Researcher: The target is a bacterial LacI/GalR-like sensor domain-containing transcriptional regulator.

Target sequence: MLQRGVDGLVLSTAREGDDFAQELTDRGVPFVLALRSDGKSLVSAGDDVLGGYLATRHLLDLGHQRIGIIAGPPYASSSRGRLAGYFQALAEAGLAADPALVVESTFGIDSGAEAAEHLMALPARPTAVFAVNDNTAIGALSALARLGLSVPGDVSLVGYNDIPIVSRLPVPLTSVRVPFDQIAADALDLLTRGPSSPQDRIRRAAPTLIPRRTTAPPGGKPA

Starting nanobody, numbered sequentially along the chain: QVQLQESGGGLVQAGESLRLSCAASGGTFSIIAMGWFRQAPGKEREFVASILWDDPTTYAMDFVKGRFTISRDNSKNTLYLQMNSLKPEDTAVYYCAALVVYRRGGRNVYYLYWGQGTQVTVSS

Here is the predicted structure of the unmutated complex.
């Protein structure tokens, strides 16, 4: 490693409160966090605030007003950012933030299904749901089907990441595309060359919204 | 209940600077993000800038980049907005907003709180 001029780790599963990054710091091991942040380390990630904003803005632009969100755990910087973007979009549209429309998941398919069932059971149920990753969106699709609700006819749904399978679903999923190639390139550059300034310790790549077939204007009244 | 106390607004001349502050208090909570919005007379509320609370990454609209700097002091639960090179079109009521999370009954509950607003007036 010393003979090649590059030595270090790229970590892709960091979360707030994770002692592993601190342990590496204490040992003097060079590393970069990818996709998530712990608030202290070198980071290469997507712009999760922008991504959450774009997902929500898309639904607002279609005319939705009651938009549920299936969030991830609060220890994940990606979930915190996407949730912040969701609230920013609602605030700009002059819509009240209803805490009942935020349901936490574990980023998984099963927890996404449970969260969608919870949202659909609300007295005034949302007409659209932003699931903070594609796995929770897939879980939501399964739950909506079991409830006899059509997507997008009864409920619009947006996912996040744009993983390969979601373009091939029977109703292809509207999702936020994360520029993973740029994130990987920036992570390698931070690891090998280091940041050029204190502000360059964190690099955020802009995501894009990919409209498919799971979003439409509200087809009926909010429940 | 979280309370947001804004300060630092006032009347200034074009080209001058102001520093807004927003302190969050009131019970046990964790801050996810804080930010500034503004509303000029007869206009809709617009986003200005925000910061993730445990991540130094900031987000700001293009119309203020290079002029406004958002920052925070986590030990005081206080958000700041340094506004330089102020223009008459920056005249507005500036609102602090905080996205917080509470732990209640084994679940996380998320709230968006607003301050009362502070007037910034920029004369030519």
């Amino acid at each position: 490693m010393l003979q090649r001029g590059v030595d270090g780790l790229v970590l892709s599963t960091a979360r707030e409160g994770d002692d592993f990054a601190q342990e590496l710091t204490d040992r003097g091991v060079p590393f970069v966090l990818a996709l998530r942040s712990d608030g202290k380390s070198l980071v290469s990630a997507g712009d999760d605030v922008l991504g959450g904003y774009l997902a929500t803005r898309h639904l607002l632009d279609l005319g939705h007003q009651r938009i549920g969100i299936i969030a991830g755990p609060p220890y994940a910087s990606s979930s915190r950012g996407r949730l912040a973007g969701y609230f920013q979009a609602l605030a700009e549209a002059g819509l009240a933030a209803d805490p009942a429309l935020v349901v936490e998941s574990t980023f998984g398919i099963d927890s996404g299904a449970e969260a969608a069932e919870h949202l659909m059971a609300l007295p005034a149920r949302p007409t659209a749901v932003f699931a903070v990753n594609d796995n929770t969106a897939i879980g939501a699709l399964s739950a909506l089907a079991r409830l006899g609700l059509s997507v997008p006819g009864d409920v619009s749904l947006v996912g996040y990441n744009d993983i390969p399978i979601v373009s091939r679903l029977p109703v292809p999923l509207t999702s936020v595309r994360v520029p993973f190639d740029q994130i990987a390139a920036d992570a390698l550059d931070l690891l090998t060359r280091g940041p050029s300034s204190p502000q360059d310790r964190i690099r955020r790549a802009a995501p894009t919204l990919i409209p498919r077939r799971t979003t439409a204007p509200p087809g009926g009244k909010p429940a | 209940q979280v309370q947001l106390q804004e300060s630092g607004g006032g009347l200034v001349q074009a080209g001058e600077s102001l520093r807004l502050s927003c302190a969050a208090s009131g019970g046990t909570f964790s801050i996810i993000a804080m930010g500034w919005f503004r509303q000029a007379p007869g206009k809709e509320r617009e986003f200005v800038a925000s910061i993730l609370w445990d991540d130094p990454t900031t987000y700001a609209m293009d119309f203020v980049k290079g002029r406004f700097t958002i920052s925070r002091d986590n030990s005081k639960n206080t958000l700041y907005l340094q506004m330089n090179s102020l223009k008459p079109e920056d005249t507005a009521v500036y609102y602090c907003a905080a996205l917080v999370v509470y732990r209640r009954g084994g679940r996380n509950v998320y709230y968006l709180y607003w301050g009362q607003g502070t007037q910034v007036t920029v004369s030519s």

Modeller: Every structure here, and every gain, loss or lack of change in binding, is a computed estimate rather than a measurement.

Researcher: What does Y110R do in the nanobody's CDR3?

Modeller: It is predicted to weaken binding sharply. Tyr110 lies against the target's Leu83 and Val102 and hydrogen-bonds to its Glu104. Arginine might pair with that glutamate, but the variant has no reliable modelled placement. A charge may be unwelcome beside those hydrophobic residues.

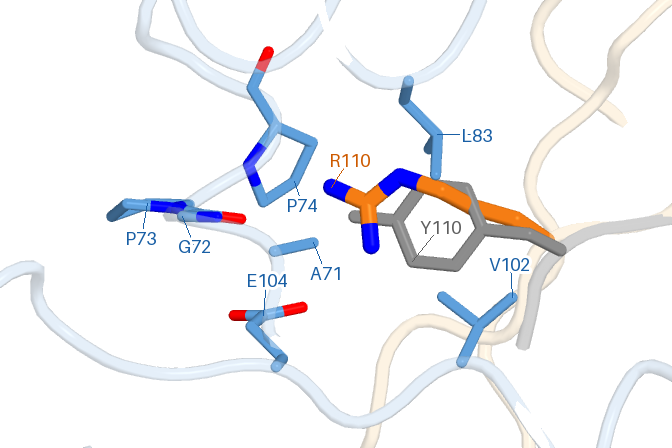
Y110R overlaid on the earlier complex, with the old side chain gray, the new one orange, and target residues including Leu83, Val102 and Glu104 blue. Dashes in these pictures mark polar contacts in a single prediction; the description keeps to bonds found in a majority of the models.

Researcher: How about T57S in CDR2 with Y110L?

Modeller: This pair is also predicted to weaken binding greatly. Thr57 hydrogen-bonds to the target's Arg204. Serine retains a hydroxyl, whereas leucine drops the one on Tyr110. The binding arrangement becomes too uncertain to read new contacts, and neither mutation can be singled out.

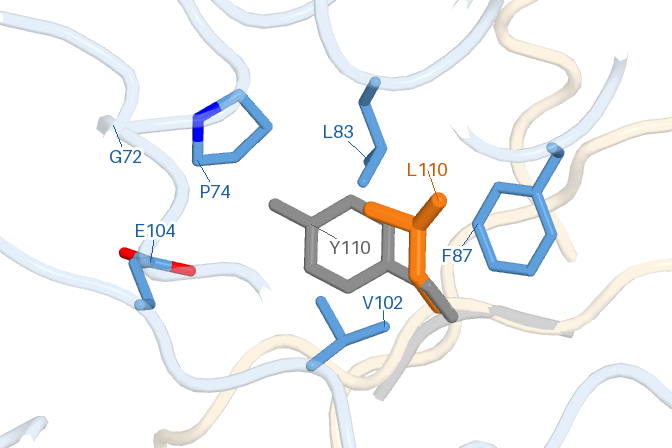
Y110L overlaid on the earlier complex, near target Leu83, Val102 and Glu104.

Researcher: And D55E in CDR2 with L99E in CDR3?

Modeller: The prediction is much weaker binding, again without a dependable structure. Asp55 forms a salt bridge with the target's Arg204, and Leu99 rests on its helical Leu83, Ala84 and Phe87. Placing a charge on that hydrophobic patch is plausibly costly, though lengthening the acid at 55 could also contribute.

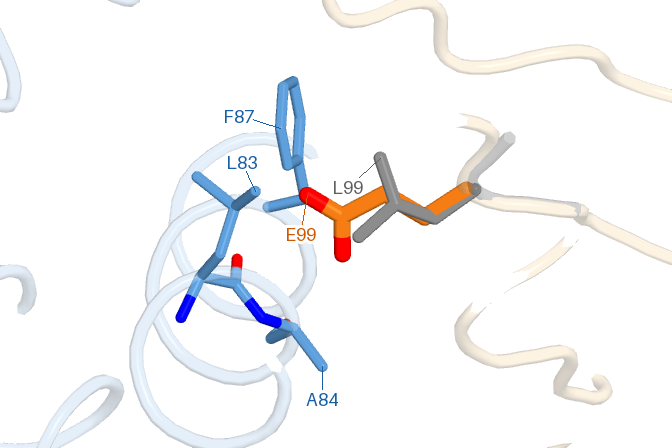
L99E overlaid on the earlier complex, beside target Leu83, Ala84 and Phe87.

Researcher: What happens with A33S in CDR1?

Modeller: It is predicted to strengthen binding, and becomes the working design. Serine adds a hydroxyl but, like alanine, only grazes the target's Ala84. The nanobody's framework Phe37 loses contact with target Gln88. These contacts don't explain the gain.

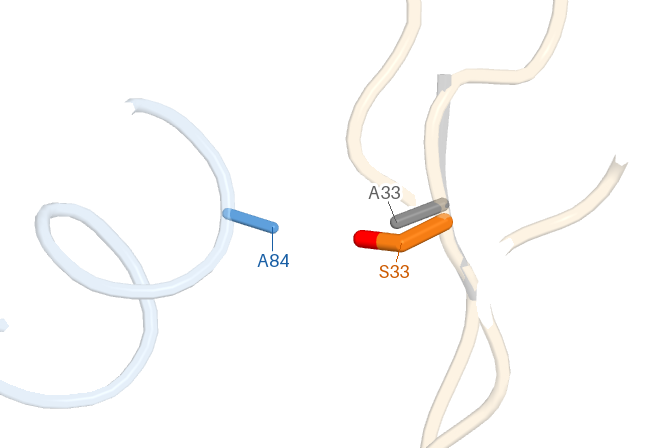
A33S beside target Ala84.

Researcher: What about L112Q in CDR3?

Modeller: Binding is predicted to strengthen, so Gln112 joins Ser33 in the working design. Leucine touches the target's Phe87 and Ala97, while glutamine keeps only Phe87. The site evidently accepts a polar group, although losing a contact doesn't account for the improvement.

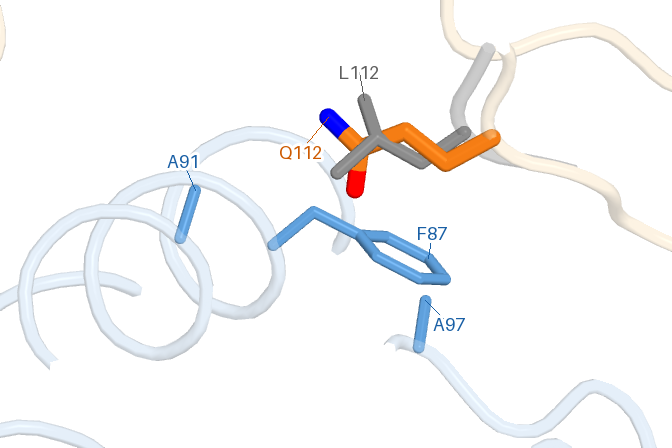
L112Q with target Phe87, Ala91 and Ala97.

Researcher: How does T57R fare?

Modeller: It is predicted to weaken binding severely. Threonine's hydrogen bond to the target's Arg204 disappears. The new arginine lies against Ile202 and Arg204 on a target strand, bringing two positive charges together. Repulsion probably outweighs the added packing.

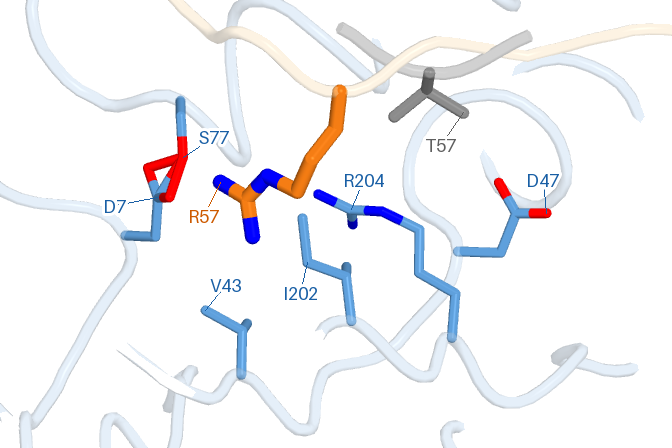
T57R near target Asp47, Ile202 and Arg204.

Researcher: What does L99M do?

Modeller: Weaker binding is predicted. In the working design, Leu99 touches the target's Leu83 and Phe87, but methionine reaches only Phe87. The nanobody's Tyr110 also loses a contact it has by now with target Pro74. Both side chains are hydrophobic, so leucine's branched shape may be what suits this patch.

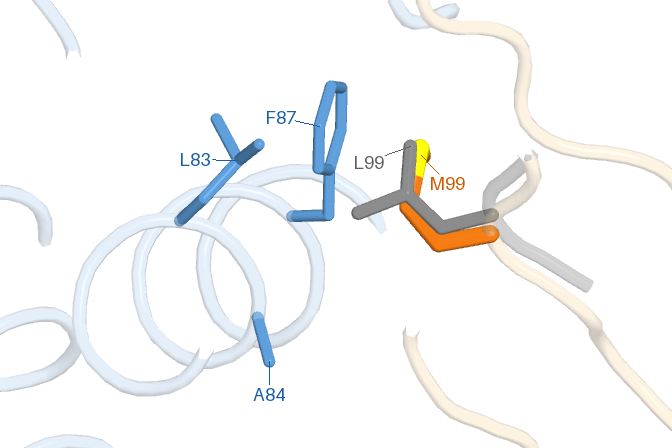
L99M against target Leu83, Ala84 and Phe87.

Researcher: And N108D in CDR3?

Modeller: That mutation is predicted to weaken binding. Asn108 touches the target's Pro74 and hydrogen-bonds to its Glu104. Aspartate keeps Pro74 but replaces the amide with a negative charge next to the glutamate. Nanobody Tyr110 also loses its Glu104 hydrogen bond and Pro74 contact, suggesting that repulsion unsettles the loop.

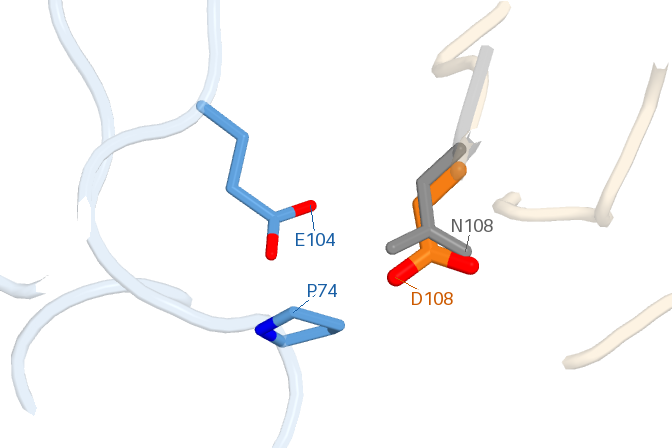
N108D beside target Pro74 and Glu104.

Researcher: What about N108V with Y111A, both in CDR3?

Modeller: Predicted binding is essentially unchanged, and the working design stays. Val108 touches the target's Pro74 without bonding to Glu104, and Ala111 gives up tyrosine's contact with target Pro99. Elsewhere, nanobody Leu99 gains Ala84, while Leu52 loses Gly81 and Tyr110 loses Pro74. The mutations could offset each other, but aspartate's charge now looks more damaging than the missing hydrogen bond at 108.

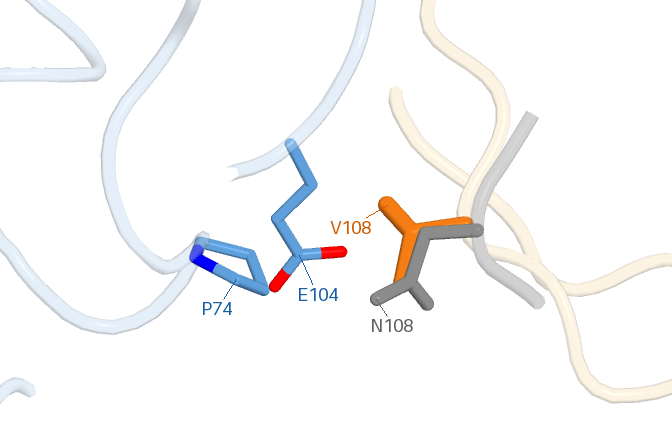
N108V beside target Pro74 and Glu104.

Researcher: How does Y110V compare?

Modeller: It leaves predicted binding about level and isn't adopted. Valine retains the target's Val102 but loses Pro74, Leu83 and the Glu104 hydrogen bond. Nanobody Asn108 also stops packing against Glu104. Tyrosine therefore seems dispensable in this background. The contacts don't explain why the earlier variant with Leu110 and Ser57 fares so differently.

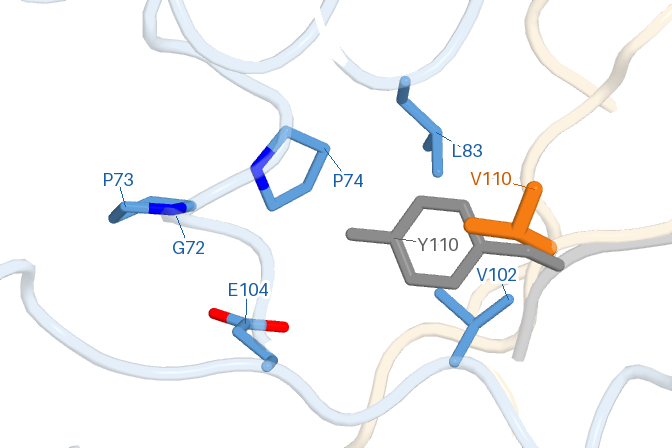
Y110V with target Pro74, Leu83, Val102 and Glu104.

Researcher: What happens with L99W?

Modeller: It is predicted to weaken binding. Like methionine, tryptophan keeps the target's Phe87 and loses Leu83. Other nanobody contacts rearrange: Ser50 gains a hydrogen bond to Gln88, Tyr110 packs against Glu104, Gln112 trades Phe87 for Ala97, and both Asn108 and Tyr110 leave Pro74. The bulky ring probably fits poorly and displaces its neighbours.

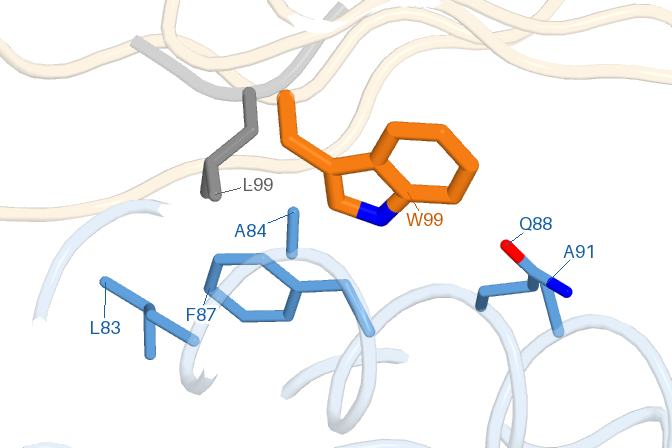
L99W near target Leu83, Ala84, Phe87 and Gln88.

Researcher: And L52S in CDR2 with Y111L?

Modeller: Together they are predicted to weaken binding greatly. Leu52 covers the target's Val49 and Gly81, whereas serine makes no lasting contact. Leu111 still touches target Pro99. Nanobody Asp54 gains Arg80, and Asp55 gains Gly39 and a hydrogen bond to Ser37, suggesting that CDR2 shifts. Lost hydrophobic packing at 52 is the likelier cause, though it isn't isolated.

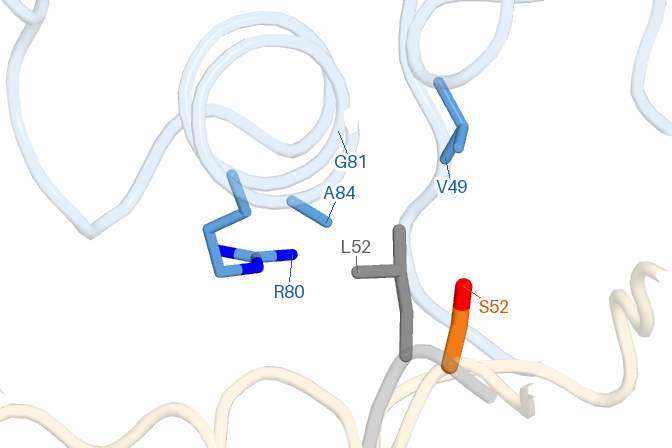
L52S near target Val49, Arg80 and Gly81.

Researcher: What do Y111D and Q112Y do together?

Modeller: They are predicted to strengthen binding, and both enter the working design. Asp111 keeps contact with the target's Pro99, while Tyr112 adds Ala91 to the existing Phe87 contact. Nanobody Leu99 gains Ala84, although Leu52 loses Gly81 and both Asn108 and Tyr110 lose Pro74. The ring may cover the target helix better, but the credit belongs to the pair.

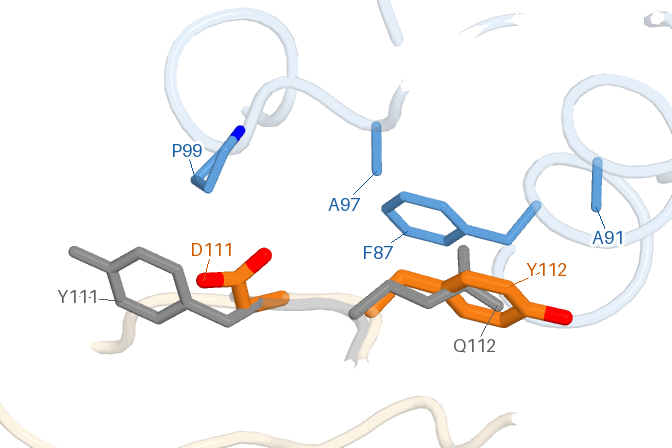
Y111D and Q112Y with target Phe87, Ala91, Ala97 and Pro99.

Researcher: How about Y112F?

Modeller: No appreciable change in binding is predicted, so Tyr112 stays. Phenylalanine touches the same target residues, Phe87 and Ala91, implying that the hydroxyl contributes little. Elsewhere, nanobody Tyr110 regains Pro74 and Pro56 loses Ile202.

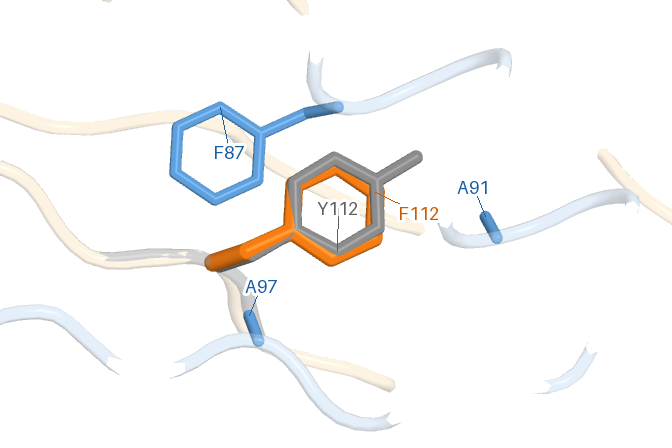
Y112F with target Phe87, Ala91 and Ala97.

Researcher: And L52E with Y59L, both in CDR2?

Modeller: This variant is predicted to weaken binding. Glu52 still touches the target's Val49 but puts a charge against that hydrophobic side chain. In the working design, Tyr59 lies on target Val49 and Asp47 and hydrogen-bonds to Asp47; leucine holds neither. Nanobody Thr57 trades its Arg204 hydrogen bond for contact with Ile202, and Pro56 moves from Ile202 to Gly39. Either mutation could be responsible.

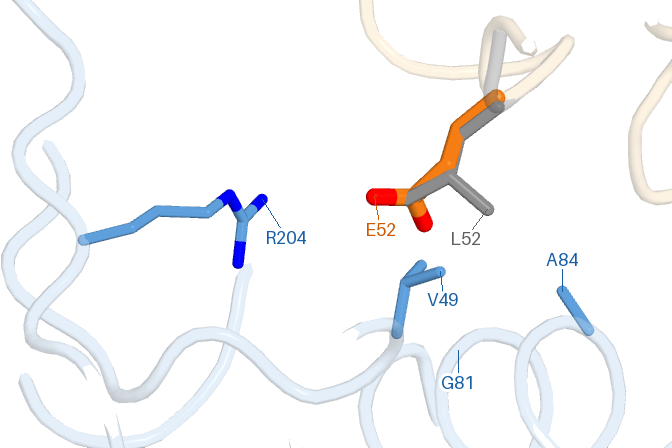
L52E near target Val49, Gly81 and Arg204.

Researcher: Which design is best overall?

Modeller: The one carrying A33S, Y111D and L112Y relative to the start. It is predicted to bind much more strongly, with a confidently modelled interface.

Its sequence is: QVQLQESGGGLVQAGESLRLSCAASGGTFSIISMGWFRQAPGKEREFVASILWDDPTTYAMDFVKGRFTISRDNSKNTLYLQMNSLKPEDTAVYYCAALVVYRRGGRNVYDYYWGQGTQVTVSS

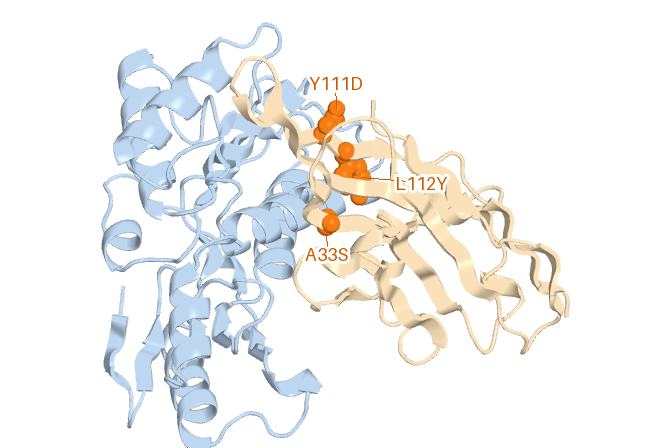
The final complex, with the target pale blue, the nanobody pale orange and side chains differing from the start as orange spheres.

Researcher: What does this target want from a binder?

Modeller: The predictions favor hydrophobic cover for its helices. That means leucine at nanobody position 99 over Leu83, Ala84 and Phe87, and probably at 52 against Val49. Either tyrosine or phenylalanine at 112 suits Phe87 and Ala91. Framework Phe37, Phe47 and Trp114 extend the cover, though their importance is untested.

Around that surface, the best design uses polar partners: Asp55 and Thr57 for the target's Arg204, Tyr59 for its Asp47, and Asn108 and Tyr110 for its Glu104. The Glu104 hydrogen bonds appear individually dispensable. Serine is favored at 33 for unclear reasons, and 111 accepts aspartate alongside Tyr112.

The predictions argue against like charges, namely arginine at 57 or aspartate at 108. They also disfavor arginine at 110, methionine or tryptophan at 99 and, on evidence from paired mutations only, glutamate at 99 or polar residues at 52.